User: The target is a cupin domain-containing protein from Actinomycetota: MEHWDLQTVELDDRRPRILHSARGEARSILIGLAAGEAMQDHQVHERAYVVVIAGEVDLAGTTGGPGLAAVFEPNERHAVKAVTDARLLLVLAPWPGDGHPGTRDA
The starting design is an 82-residue minibinder: SYYNEILDQLEYLAEIQMNRQPAGAKKISDKNIEKIRKNLRKDLKDIVKKYEKKGIKISKKDYEKLLDEGDKIIEKLVKENQ

Computed backbone of the complex, before any changes:
């Protein structure tokens, strides 16, 4: 069993951390944001599940703290803004999604 | 191939770091680009450690090639962000 305490695991300068990745299954990532940072108007090729782990965020127009979760459709554009220092769990499934550049060459 | 999987992870991590900006920012500063480059080298080190824990040793030659690929990824993303 691989496990983490997502609230406390070290990110070292808020570096994103791929927690687990398996082709044909999913990729999970922990992302740190400082207050006032955003991930603006972006999209991913996979269905994206987002869970707020720590802090408060504006998740595509919905503001909330730990326990707020959302699902985005493949290629749906969205923005995330940190109100406070925050941590997000991102799960992309299936990994990799159709149209992801690296997946066609693997 | 572990090499292509590591490269894919590096590209993904670089894209996240390039997309993370102060709200309202229009382009990434040279200082932030350098920070992302340094962070990506740390990311490679962490990924390699994870593979070594599974019993997969990354050769010195492959490690050096992955460092070069990381720099190319940053250059590509900077051009796309300009």
Where do they meet?

Model: The binder's first helix lies across target Pro16, Ile18, Arg27 and Ile29. A short binder strand pairs with target Ala38, and the second helix sets charged side chains against the target's Asp12 to Arg15 loop. All structures and binding effects here are computed estimates, untested by experiment.

User: Each step is compared with the parent, the best design so far. Does Gln9→Asn + Gln21→Val + Asp46→Ser make the binder less sticky?

Model: Yes, it is predicted to be less sticky, so the parent stays. Asn9 adds a hydrogen bond to target Arg27, and Val21 keeps the strand pairing while touching target Gln40. On the second helix, however, Ser46 gives up a salt bridge to target Arg15. That is a plausible cost, though this step doesn't isolate it.

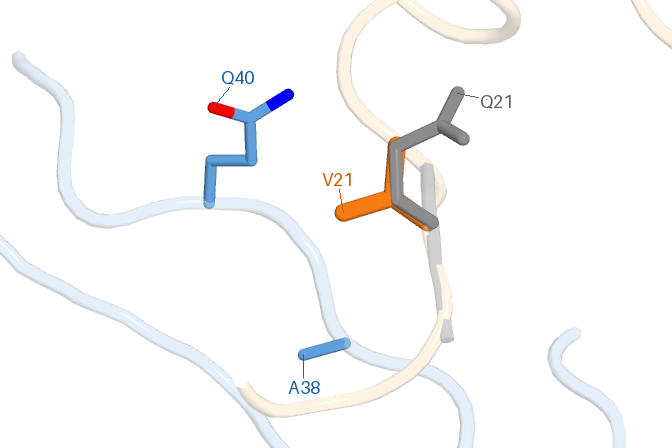
Gln21→Val beside target Ala38 and Gln40, with the old side chain gray, the new one orange and target residues blue. The close-ups each come from a single predicted structure, whose polar contacts are dashed; only those that persist from model to model count as bonds in the text.

User: Is binding gained or reduced with Arg20→Val?

Model: Neither; predicted binding is about the same, and the parent stays. From the binder's strand, Arg20 hydrogen-bonds to the backbone of target Arg14 and Gly32 and forms a salt bridge with Glu37. Valine merely rests against target Leu33 and Glu37. Removing a positive charge near target Arg14 may offset the lost bonds.

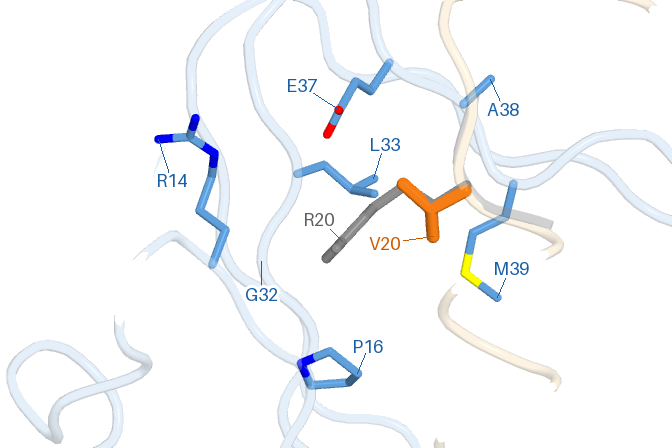
Arg20→Val with target Arg14, Gly32, Leu33 and Glu37.

User: Is Gln9→Asn alone a favorable swap?

Model: It is neutral in the predictions and isn't kept. The shorter amide still touches target Ile18 and bonds to Arg27, while binder Asp8 shifts its salt bridge from target Arg27 to Arg23. This suggests the earlier triple swap's loss involves position 21 or 46.

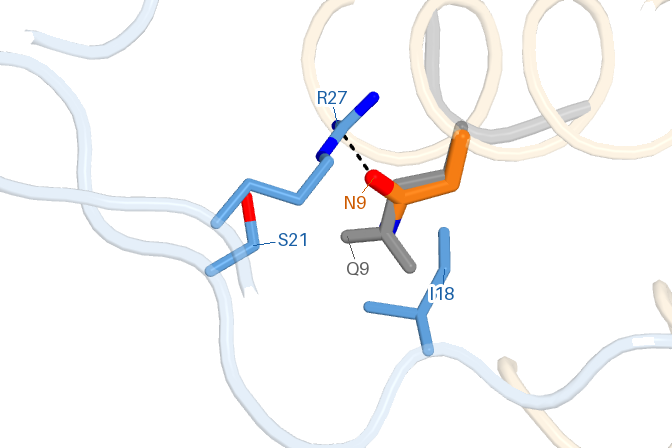
Gln9→Asn with target Ile18, Ser21 and Arg27.

User: What does Asn39→Asp do to affinity?

Model: It raises predicted affinity, and Asp39 joins the parent. Both side chains lie against target Arg15 from the second helix, so the contacts alone don't explain it. A negative charge may attract that arginine even without forming a salt bridge.

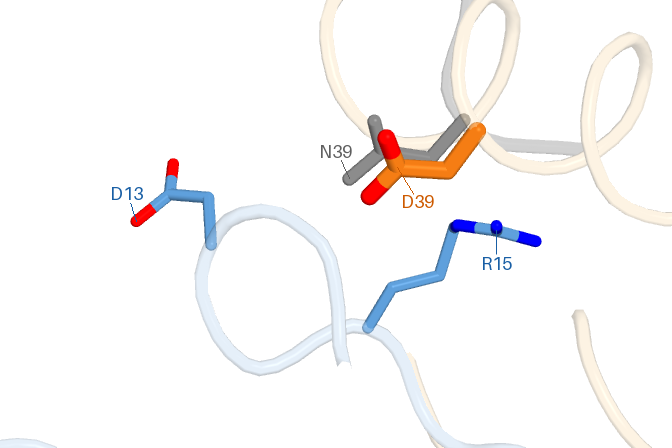
Asn39→Asp with target Asp13 and Arg15.

User: Does Asp8→Tyr + Pro22→Asn + Lys50→Tyr damage the interface?

Model: Yes, binding is expected to suffer, and the swaps are dropped. Tyr8 reaches target Trp95, Pro96 and Gly102 but loses the salt bridge to Arg27. Tyr50 forfeits the bridge to target Glu2 and a bond to the Leu19 backbone, while Asn22, like proline, only grazes the target. The added surface contact apparently can't replace the charge pairs.

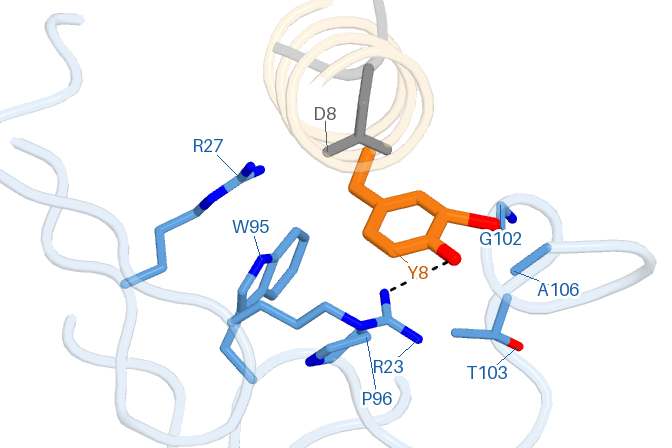
Asp8→Tyr with target Arg27, Trp95, Pro96 and Gly102.

User: Rate Arg20→Met as a change to binding.

Model: Most likely neutral, by prediction, so Arg20 stays. Methionine keeps contact with target Leu33 but loses arginine's hydrogen bonds and salt bridge. As with valine, less repulsion from target Arg14 may compensate.

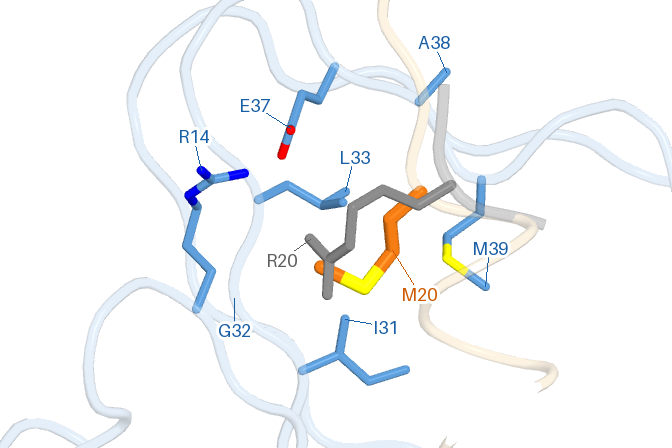
Arg20→Met with target Arg14, Leu33, Glu37 and Met39.

User: With Ile16→Leu + Arg20→Glu, does the binder become less sticky?

Model: Yes, far less sticky as modeled, and the parent stands. Leu16 touches target Pro16 just as isoleucine does. Glu20 loses arginine's bonds to the target backbone and puts a negative charge beside target Glu37. Turning attraction into repulsion is the likelier cause, though Leu16 may contribute.

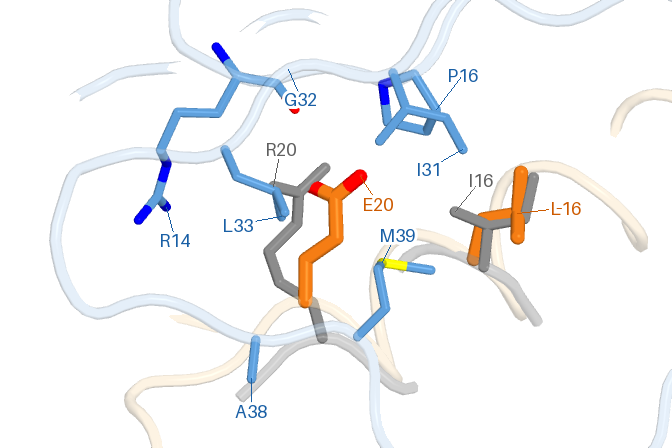
Arg20→Glu and Ile16→Leu with target Arg14, Pro16, Leu33 and Met39.

User: Is binding gained or reduced with Gln21→Ile?

Model: Neither; computed binding barely moves, and the swap is set aside. Isoleucine preserves the backbone hydrogen bond to target Ala38 and the contact with Gln40. Strand pairing uses main-chain atoms, which probably explains the tolerance.

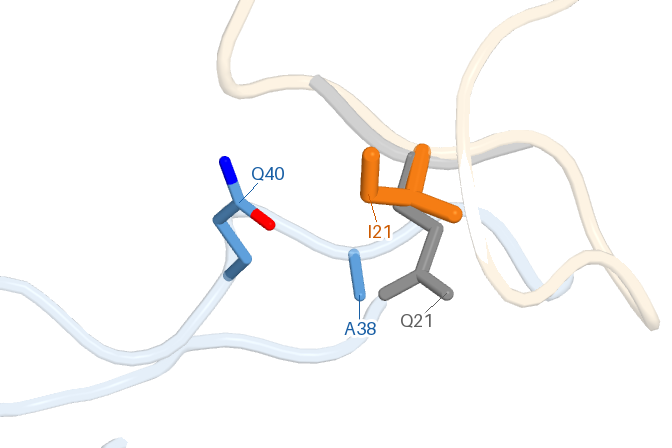
Gln21→Ile with target Ala38 and Gln40.

User: Is Asp8→Ala favorable for binding?

Model: No, it is predicted to be unfavorable, so Asp8 remains. Alanine loses the first helix's salt bridge to target Arg27 and its contact with Arg104, and binder Tyr12 parts from target Trp95. As a lone swap, it supports the value of an acid here.

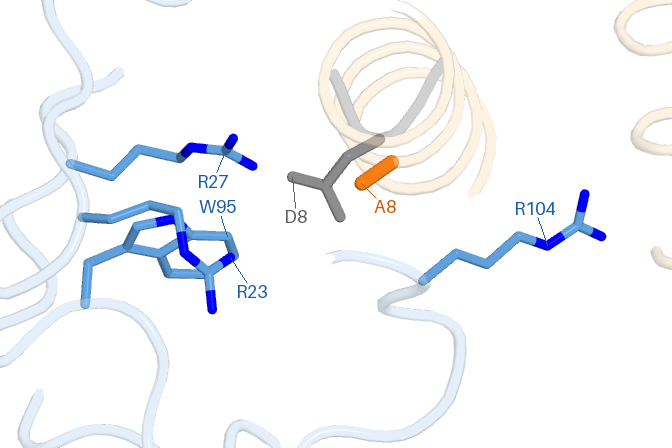
Asp8→Ala with target Arg23, Arg27, Trp95 and Arg104.

User: What does Gln9→Val + Tyr12→Leu + Pro22→Tyr do to affinity?

Model: It lowers predicted affinity sharply, and none is kept. Val9 still meets target Ile18, and Tyr22 settles against target Gly36 and Glu37. Leu12 retains target Arg27 and Ile29 but lacks tyrosine's reach to Ile18, Leu92 and Trp95. Salt bridges to target Arg27, Arg104 and Glu2 also vanish, so the cost may be spread across the interface.

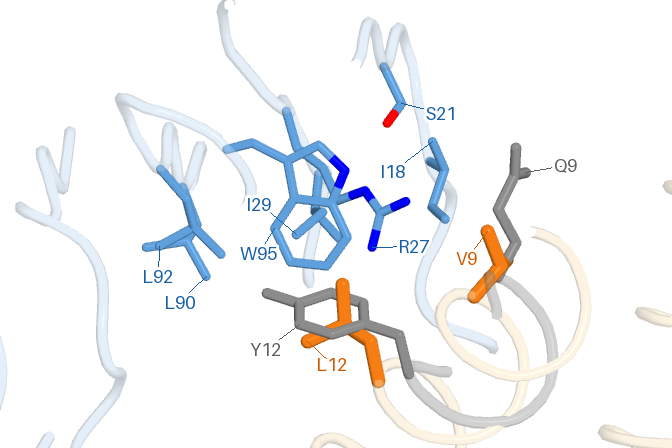
Tyr12→Leu and Gln9→Val with target Ile18, Arg27, Ile29, Leu92 and Trp95.

User: Does Gln9→Arg damage the interface?

Model: No, binding is expected to benefit, and Arg9 enters the parent. It lies against target Ile18 as glutamine does, yet brings a like charge near target Arg27, and binder Lys50 loses its bond to target Leu19. These contacts don't explain the gain.

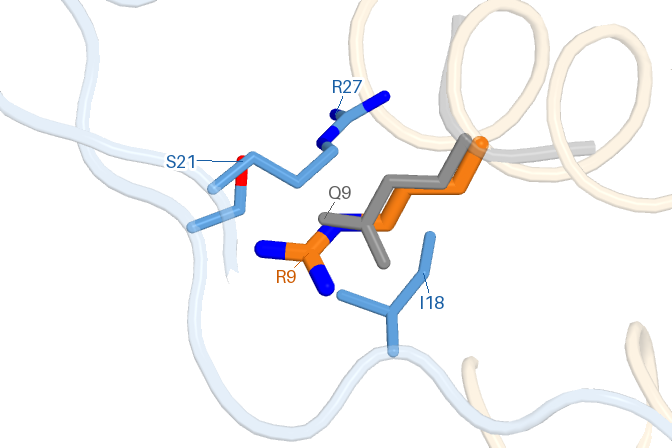
Gln9→Arg with target Ile18, Ser21 and Arg27.

User: How does Tyr12→Asn + Asp43→Asn rate?

Model: Most likely neutral in the model, so the parent is unchanged. Asn12 trades tyrosine's broad nonpolar contact for a hydrogen bond to target Arg27, and binder Ile16 now reaches target Ile29. Asn43 replaces a salt bridge to target Arg15 with hydrogen bonds to that residue and the Pro16 backbone. The new interactions may roughly balance the old.

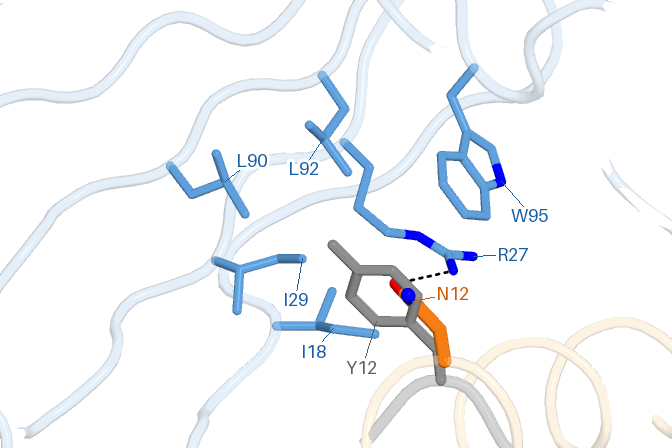
Tyr12→Asn with target Ile18, Arg27, Ile29 and Trp95.

User: Is the binder less sticky with Tyr12→Phe + Leu13→Arg?

Model: Yes, predicted binding is much weaker, and both are discarded. Phe12 keeps the same neighbors as tyrosine. Arg13 still touches target Pro16 but loses leucine's contact with Ile18. Suspicion falls on Arg13, since placing a charge against a nonpolar patch is usually costly, but the swaps aren't separated.

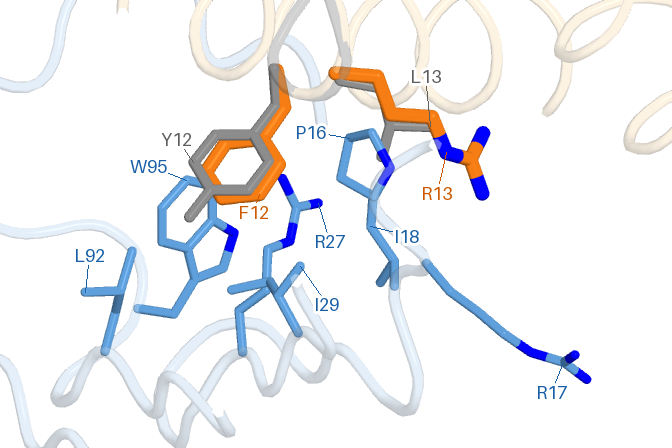
Tyr12→Phe and Leu13→Arg with target Pro16, Ile18, Ile29 and Trp95.

User: Is binding gained or reduced with Arg20→Ile?

Model: Reduced, by prediction, so Arg20 stays. Isoleucine touches target Leu33, Glu37 and Met39 without arginine's polar bonds, and binder Ile16 loses target Ile31. Valine and methionine shed the same bonds harmlessly in earlier parents, so side-chain shape or the changed parent may matter here.

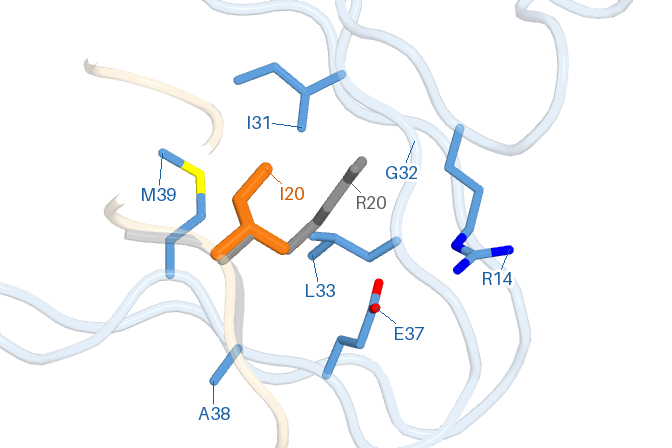
Arg20→Ile with target Ile31, Leu33, Glu37 and Met39.

User: Is Arg20→Met + Gln21→Arg + Asp43→Asn a favorable change?

Model: It is computed to be neutral and isn't carried forward. Met20 sits against target Leu33 and Met39 but gives up arginine's polar bonds. Arg21 keeps the strand pairing and adds contact with target Gln40, while Asn43 holds target Arg15 by a hydrogen bond in place of a salt bridge. Small gains and losses may cancel.

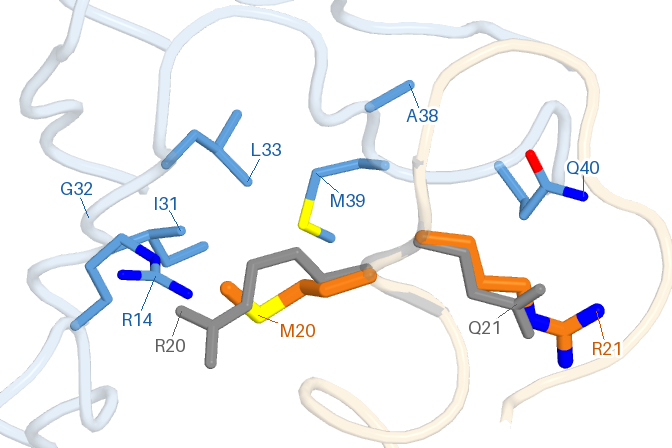
Arg20→Met and Gln21→Arg with target Leu33, Ala38, Met39 and Gln40.

User: What does Asn4→Tyr + Tyr12→Asn + Gln21→Arg do to affinity?

Model: It raises modeled affinity, and all three pass into the parent. Position 4 has no lasting target contact before or after. Asn12 again exchanges the ring's contacts for a bond to target Arg27, as binder Ile16 gains target Ile29. Binder Arg21 and Asn19 both pick up contact with target Gln40. A closer fit there may help, but no single swap can take the credit.

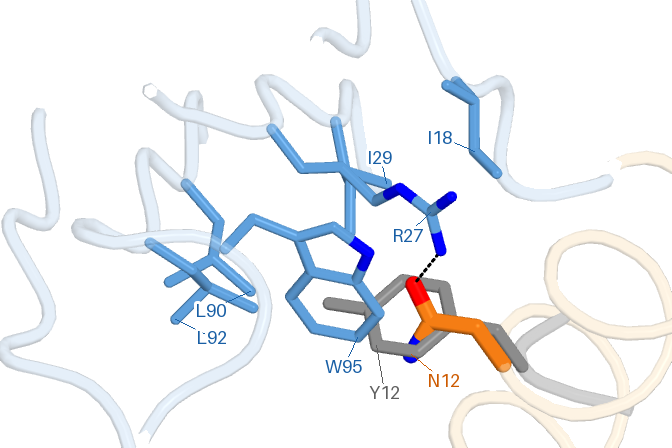
Tyr12→Asn with target Arg27, Ile29, Leu92 and Trp95.

User: Does Asn19→Leu + Ala23→Leu damage the interface?

Model: No, predicted binding improves, and both are kept. At the end of the first helix, Leu19 loses some of asparagine's hydrogen bonds but stays against target Met39 and His42 and keeps its backbone pairing with Gln40. In the binder's loop, Leu23 retains the backbone bond to target Gly36 and newly reaches Lys81. Either leucine may help by burying more nonpolar surface.

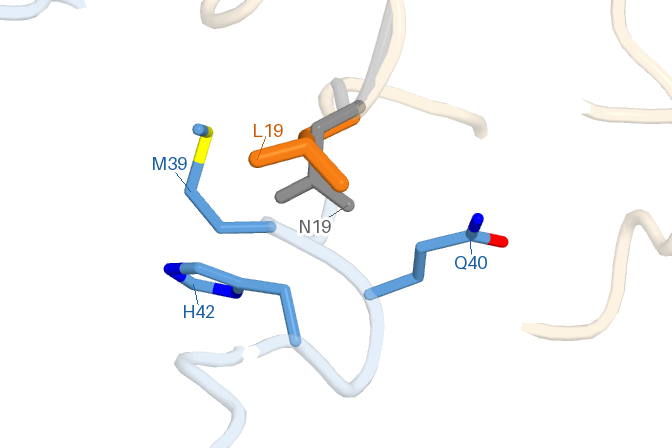
Asn19→Leu with target Met39, Gln40 and His42.

User: Rate Lys42→Glu + Asp43→Leu for binding.

Model: Most likely harmful, according to the prediction, so the parent holds. Glu42 still touches target Arg15 but loses lysine's salt bridge to Asp12. Leu43 gives up the bridge to target Arg15 and finds no stable partner. This target loop appears to reward complementary charges.

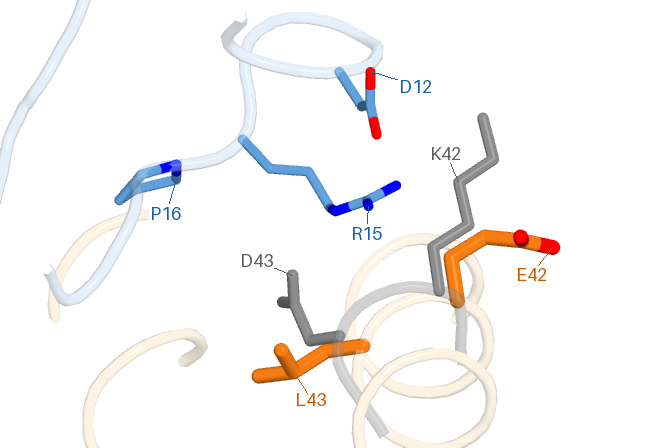
Lys42→Glu and Asp43→Leu with target Asp12, Arg15 and Pro16.

User: Does Lys35→Met + Asp39→Glu + Asp46→Tyr leave the binder less sticky?

Model: Yes, by a large predicted margin, and the swaps are dropped. Met35 loses lysine's hold on target Asp13, while the longer Glu39, still touching target Arg15, brings its negative charge near that aspartate. Tyr46 exchanges the salt bridge to target Arg15 for a hydrogen bond to Arg17. Together they probably spoil the second helix's charge match with the loop.

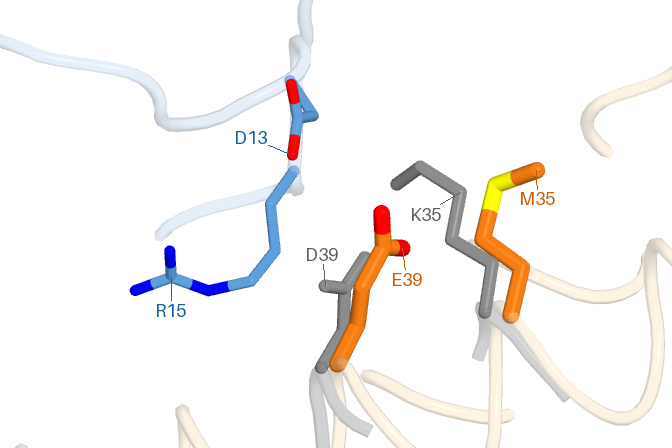
Asp39→Glu and Lys35→Met with target Asp13 and Arg15.

User: Which design is best overall?

Model: The one carrying Asn4→Tyr + Gln9→Arg + Tyr12→Asn + Asn19→Leu + Gln21→Arg + Ala23→Leu + Asn39→Asp. It is predicted to bind far better than the start, with a confidently modeled interface.
Its sequence is: SYYYEILDRLENLAEIQMLRRPLGAKKISDKNIEKIRKDLRKDLKDIVKKYEKKGIKISKKDYEKLLDEGDKIIEKLVKENQ

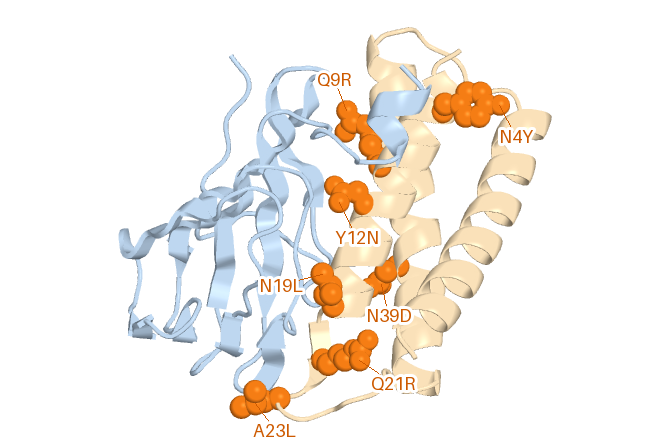
The final complex, with the target pale blue, the binder pale orange and side chains that differ from the start as orange spheres.

User: What does this target want from a binder?

Model: On the first helix, the predictions favor an acid at position 8 facing target Arg27, and nonpolar Leu13 and Ile16 over the target's Pro16, Ile18, Ile29 and Ile31 patch. Arginine helps at 9 for unclear reasons. Position 12 needn't be aromatic, since asparagine bonding to target Arg27 serves in the combinations tried.

Around the strand, they favor backbone pairing with target Gly36, Ala38 and Gln40, with leucines at binder 19 and 23 taken together. Position 21 accepts glutamine, isoleucine or arginine. At 20, nothing tried beats arginine, though valine and methionine roughly match it.

On the second helix, they favor aspartates at 39, 43 and 46 around target Arg15, with asparagine tolerated at 43, and lysines at 35, 42 and 50 facing target Asp13, Asp12 and Glu2 respectively.

They disfavor Ala8 and Ile20 in the binder as lone swaps. Less directly, the combined swaps argue against a charge at 13, an acid at 20 beside target Glu37, and stripping the second helix of its salt bridges.